The starting design is a nanobody directed against a GAF domain-containing protein from Actinomycetota.

The target sequence is: MSTHALDALERIVDEDGGADDVLRSVVQRLVEEPEIAWAGIAFLEQGALALGPRAGTADKSRRLRTPVDFQGRSVGELWVDGRADGAFLEHVALLISAHVLIGWDTRGEYWDAS

The nanobody starts as: QVQLVESGGGSAQPGGSLRLSCAVSGSIDSIFSMGWFRQAPGKQRELVARIYFTTGRLNYADSVKGRFTISRDNGWNTVYLQSNSLKPEDSAVYYCNVRILNLRTRKFEHYWGQGTQVTVSS

Backbone model:
């Protein structure tokens, strides 16, 4: 994993758009990495994970699941199919944690642009 | 109410140093990032340095890499920009920015300082 990937993801999370759009851009950027075939973000809702934004071609046999915690509170998981450094995935999970907390929760309360 | 207090600006000669500080006060749920932007006359405001409170990662504009260092005071909502090897082109108004997640509204909010002038003599 390169510092270019982390720098690109940081620019994505700096965008002022809605959290859903930011998270879609995150998964799209992740699959640009040569060893990542698929990426998805699952939201923790009422004790269950619900898969939201995703990109690429899934291969569940290669799935890596990284907890997404916001200030010690579980808010979801980052799923990647392929090969990635664990430290990189943990860093990405922290970077997106605030957006995961609010991204899916705004669909019914903030706005719903189909 | 969130307030930013900036300090540390002023004049320097080329090759000199200045240390900027920015303290955030008020009712703050969660800081996502803090950083510094600058704007010279006739130019657009540009990012100088940012620290993400979620990860601890630092981000710098290419024009300042190796010369400027952003740091955070542990346990406090204060960041510093140590600006070394100053050049005339670093002259600008430097603005502190904080991006806060408001947990009640579930929205990001930007707050800006009033700006502090940095002048590097030519």

Residues are numbered sequentially along each chain, not by an antibody convention. All structures and binding outcomes described here come from computation, and none has been measured.

The nanobody lies across a largely helical surface. On the acidic side, binder R57 forms salt bridges with target D7 and E10, binder R50 and Y52 engage target D14, and binder R99 and H110 reach target D16. On the more hydrophobic side, binder F32, L101, R106 and F108 together cover target V13, F70, A98, H99 and I102. Binder T55 rests against target H91, L94 and L95, while binder S30 hydrogen-bonds to target Q71. Each candidate introduces mutations into the parent, the best design up to that point, and is compared with it.

The first candidate combines S30F in CDR1 with H110G in CDR3, and one would expect it to bind more tightly than the starting design. Phenylalanine trades the serine's hydrogen bond for packing against target F70 and Q71. Glycine gives up the bond to target D16, and binder R99 shifts its salt bridge from target D16 to D14. The added aromatic contact plausibly outweighs the polar losses, although the mutations are not separated. This candidate becomes the parent.

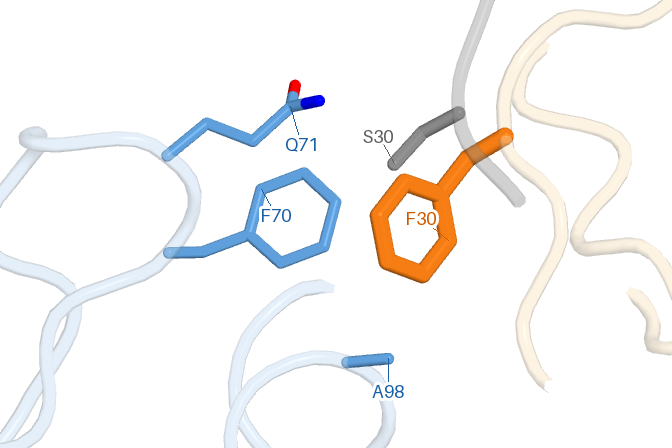
S30F beside target F70, Q71 and A98, with the old side chain in gray, the new one in orange and target residues in blue. Throughout, dashed lines are the polar contacts of just the one model drawn; a bond that most other predictions lack is treated as absent in the text.

The pairing of R50Y in CDR2 with R99H in CDR3 is predicted to hurt binding severely. Both arginines form salt bridges with target D14 in the parent, and R99 also bonds to the backbone of target V13. Their replacements only graze the acidic surface. Binder S33 gains a hydrogen bond to target D14, apparently a poor substitute for the lost positive charge.

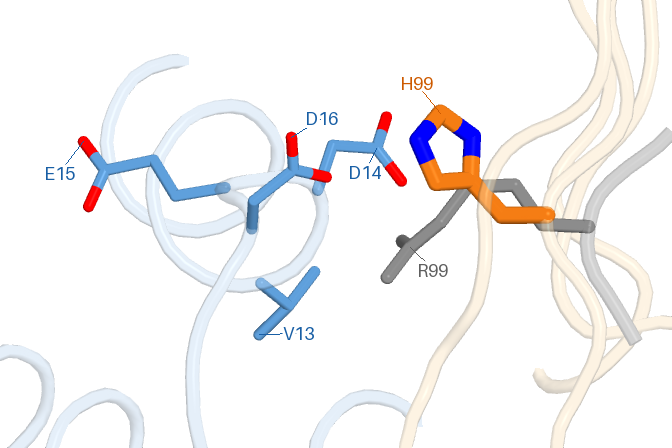
R99H with target V13, D14, E15 and D16.

R57K in CDR2, together with R106L in CDR3, seems to do great harm to modelled binding. Lysine keeps the salt bridges to target D7 and E10 but loses contact with target L6. Leucine lacks the arginine's hydrogen bond to the backbone of target L101 and scarcely reaches target I102. Arginine's length and broad hydrogen-bonding tip may matter at either position.

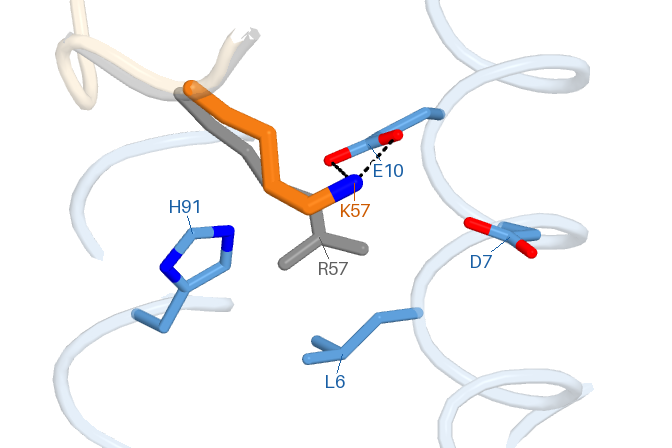
R57K with target L6, D7, E10 and H91.

Y52S in CDR2 and L101Y in CDR3 presumably leave the binder far inferior to the parent in predicted binding. The model cannot place this candidate reliably. Serine removes a ring that lies against target E10 and D14, while tyrosine adds bulk where binder L101 meets target I102. Either could be responsible.

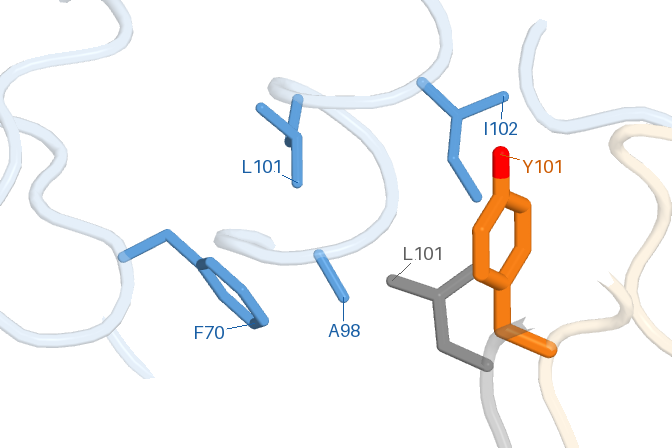
L101Y in the binder, with target F70, A98, L101 and I102.

With L101G and R106T, one would expect much weaker binding. Glycine all but abandons target I102. The new threonine still touches that residue, but exchanges the bond to target L101 for a backbone bond to target A19. Binder T55 and R57 also leave target H91, suggesting that the shortened side chains let the whole nanobody shift.

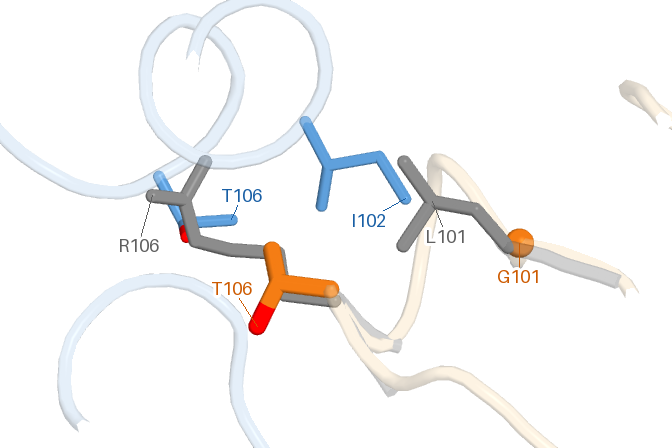
R106T and L101G near target I102 and T106, with the old binder superimposed on the new pose.

Combining F32L in CDR1 with F108K in CDR3 is computed to damage binding badly, and no dependable pose emerges. In the parent, these phenylalanines jointly cover target V13, A98, H99 and I102. A smaller side chain and a charged one are probably ill suited to this mostly nonpolar patch.

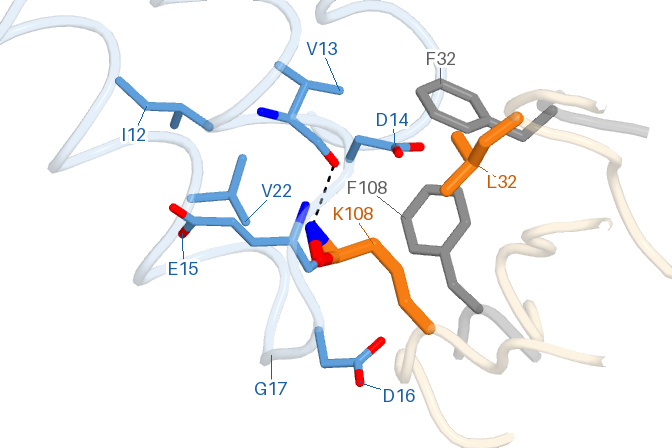
F108K and F32L with target I12 through G17 and V22.

R50S with F108Y appears, in the model, to weaken binding sharply. The placement is again uncertain. Serine cannot reproduce the salt bridge to target D14, and tyrosine brings a hydroxyl to a ring that sits against target A98, H99 and I102. Their separate costs are unknown.

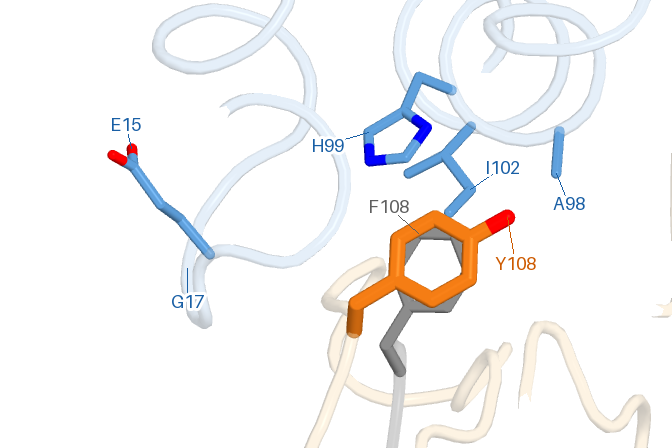
F108Y with target E15, G17, A98, H99 and I102.

F30Y alone presumably makes the binder inferior to the parent in computed affinity. Tyrosine lies against target F70 and Q71 just as phenylalanine does, so the contacts do not explain the loss. The hydroxyl may be costly to take out of water without a partner.

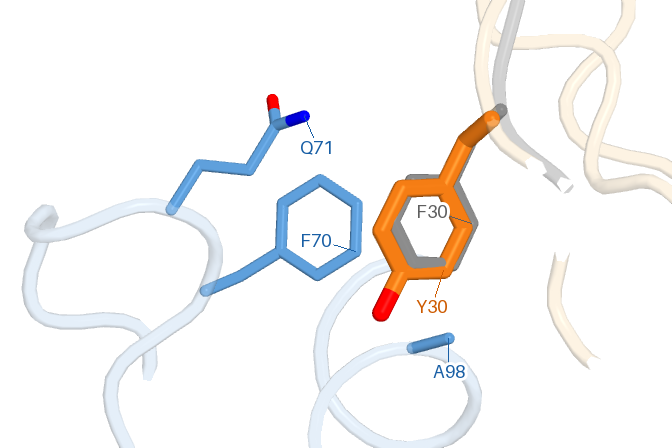
F30Y with target F70, Q71 and A98.

One would expect F30L to bind far more weakly than the parent. The packing against target F70 and Q71 gives way to a complex too uncertain to interpret. Since leucine is also hydrophobic, and fares worse than tyrosine, the site seems to favor a flat aromatic ring over hydrophobicity alone.

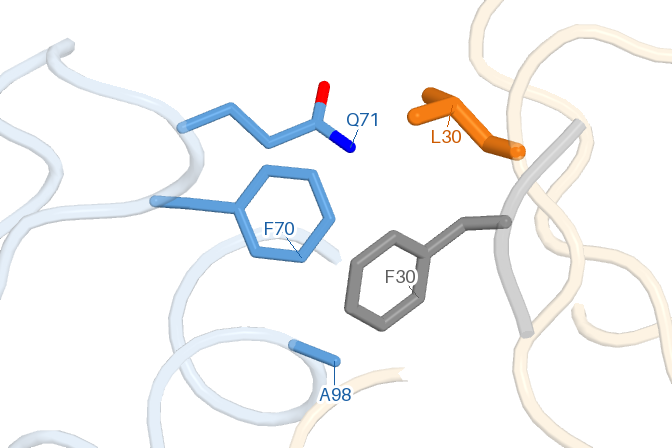
F30L with target F70, Q71 and A98.

The CDR3 mutations R99Y and F108S are predicted to hurt binding greatly. Tyrosine contacts target D14 and E15 but cannot form a salt bridge. Serine leaves target A98, H99 and I102 to hydrogen-bond with the backbone of target E15 and G17. These polar gains apparently cannot repay the loss of both a charge pair and an aromatic contact.

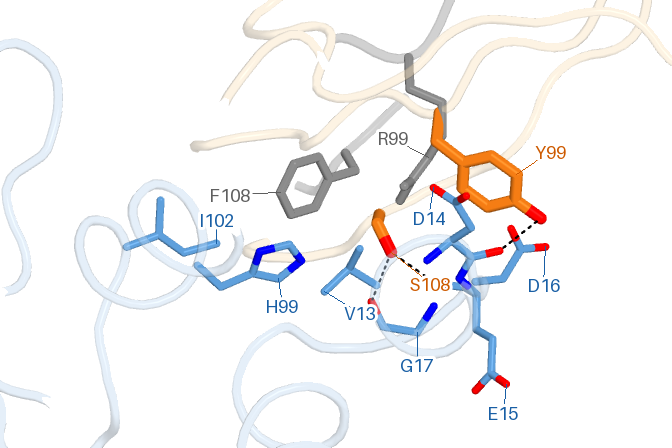
F108S and R99Y with target V13 through G17, H99 and I102.

R106Y with F108T seems very harmful to predicted binding, and the nanobody finds no convincing position. In the parent, both residues touch target I102, and the arginine bonds to the backbone of target L101. A ring at binder position 106 apparently does not make up for removing the one at 108. The phenylalanine parent is retained.

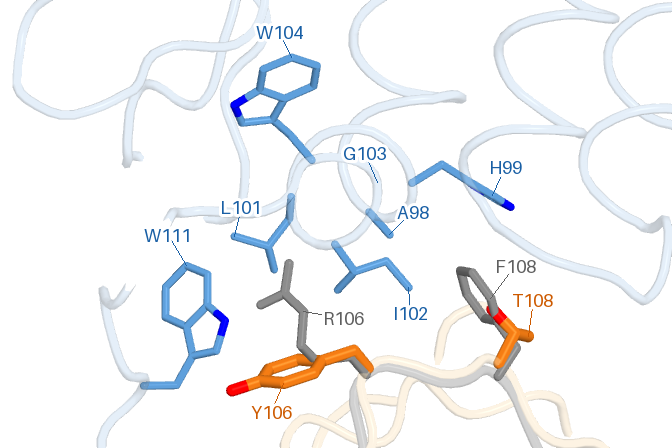
R106Y and F108T, superimposed on the earlier design's pose, near target A98, H99, L101 through W104 and W111.

Y52W presumably makes the binder superior to the parent in modelled binding. Tryptophan loses the tyrosine's hydrogen bond to target D14, but keeps its packing against target E10 and D14 and extends to target V13. Binder N59 gains a hydrogen bond to target E10, and binder R99 one to the backbone of target D14. Broad ring contact thus seems more valuable here than the hydroxyl. This candidate is the new parent.

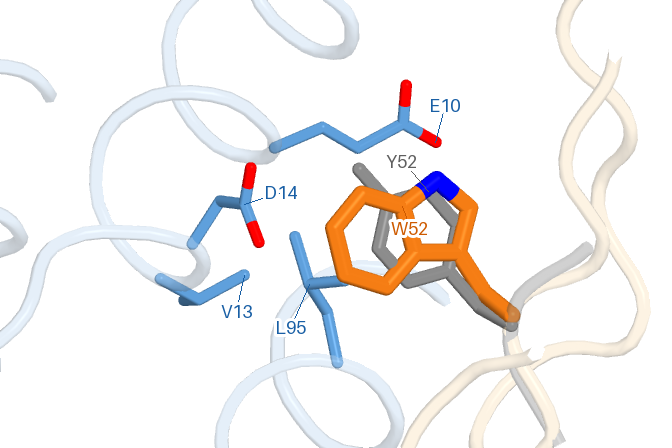
Y52W with target E10, V13, D14 and L95.

For F30N with W52R, one would expect far weaker binding. Asparagine hydrogen-bonds to target Q71 but leaves target F70. Arginine forms salt bridges with target E10 and D14 but loses target V13, while binder R57 loses its bridge to target D7. Complementary charge, it appears, does not compensate for removing both rings.

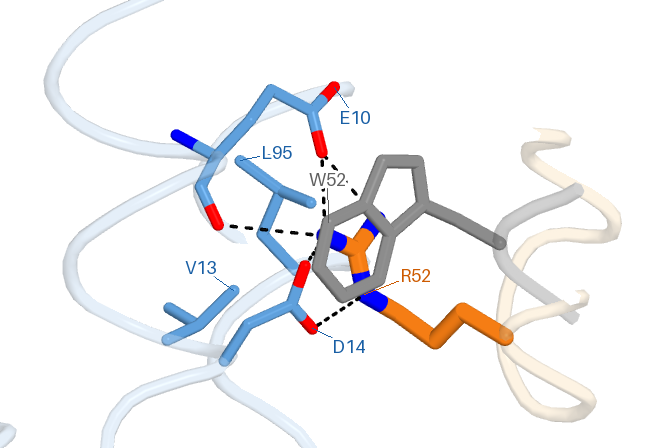
W52R with target E10, V13, D14 and L95.

R57I and R99S together are computed to hurt binding heavily. Isoleucine retains only the contact with target H91, giving up L6 and the salt bridges to D7 and E10. Serine loses the grip on target D14 and just brushes D16. CDR3 gains contacts with target D16 and G17, but these probably cannot replace the arginines' pairing with the acidic helix.

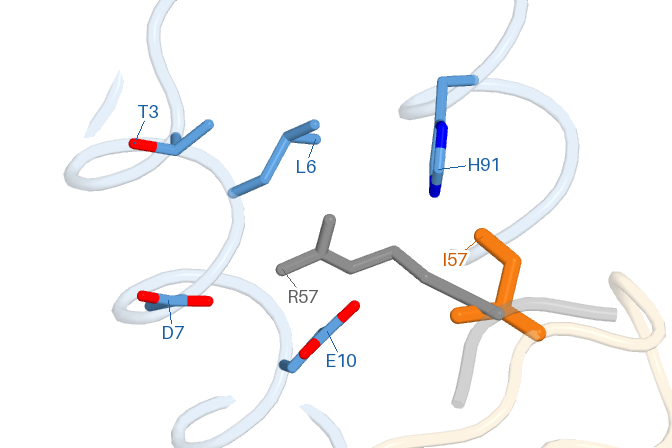
R57I with target T3, L6, D7, E10 and H91.

S33Y in CDR1 with E109Y in CDR3 seems to help predicted binding. Neither original residue has a persistent target contact. Binder Y33 now lies against target D14 and hydrogen-bonds to it, while binder R50 loses its salt bridge there and binder W52 exchanges target D14 for L95. Binder Y109 still makes no lasting contact. Y33 is the more visible explanation, although removing a negative charge near an acidic target could also contribute. Both mutations are carried forward.

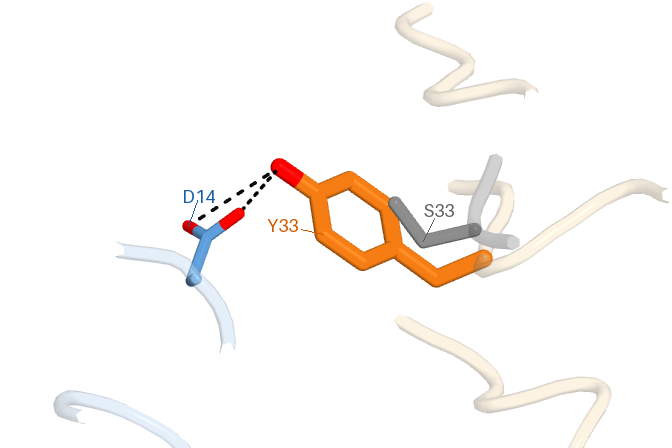
S33Y with target D14.

F30T with W52R presumably makes the binder far inferior to this parent in computed binding. Threonine loses target F70 and Q71. Arginine keeps contact with target E10 and L95 and forms salt bridges with E10 and D14, but again leaves V13. Binder R50 regains its bridge to target D14 as binder Y33 loses its hydrogen bond. Once more, added charge pairs apparently fail to offset the missing rings.

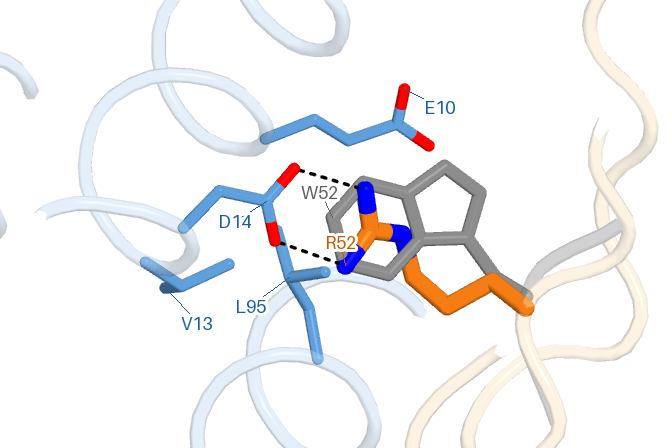
W52R with target E10, V13, D14 and L95.

The best design overall therefore carries S30F, S33Y, Y52W, E109Y and H110G. It is predicted to bind far better than the starting nanobody, with a confidently modelled interface.

Its sequence is: QVQLVESGGGSAQPGGSLRLSCAVSGSIDFIFYMGWFRQAPGKQRELVARIWFTTGRLNYADSVKGRFTISRDNGWNTVYLQSNSLKPEDSAVYYCNVRILNLRTRKFYGYWGQGTQVTVSS

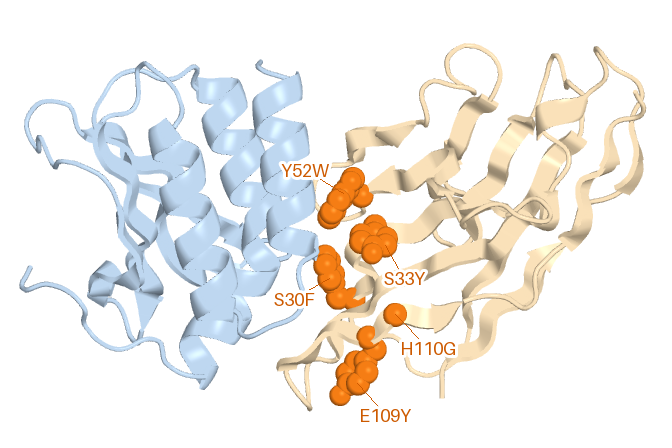
The final complex, with the target in pale blue, the binder in pale orange and side chains that differ from the start as orange spheres.

For this target, the predictions favor aromatic coverage of the nonpolar surface, flanked by arginines at the acidic residues. The clearest preferences, supported by single mutations, are phenylalanine at binder position 30, against target F70 and Q71, and tryptophan at 52, against target E10, V13 and L95. Paired mutations support tyrosine at binder position 33 beside target D14, and suggest keeping binder F32 and F108 over target A98 and H99, with binder L101 and R106 at target I102. They also suggest keeping binder R57 for target D7 and E10, and binder R99 for target D14 and D16. The predictions disfavor adding a hydroxyl to binder F30, stripping arginines from the acidic face, and exchanging interface rings for small, aliphatic or charged side chains, even where new hydrogen bonds or salt bridges result.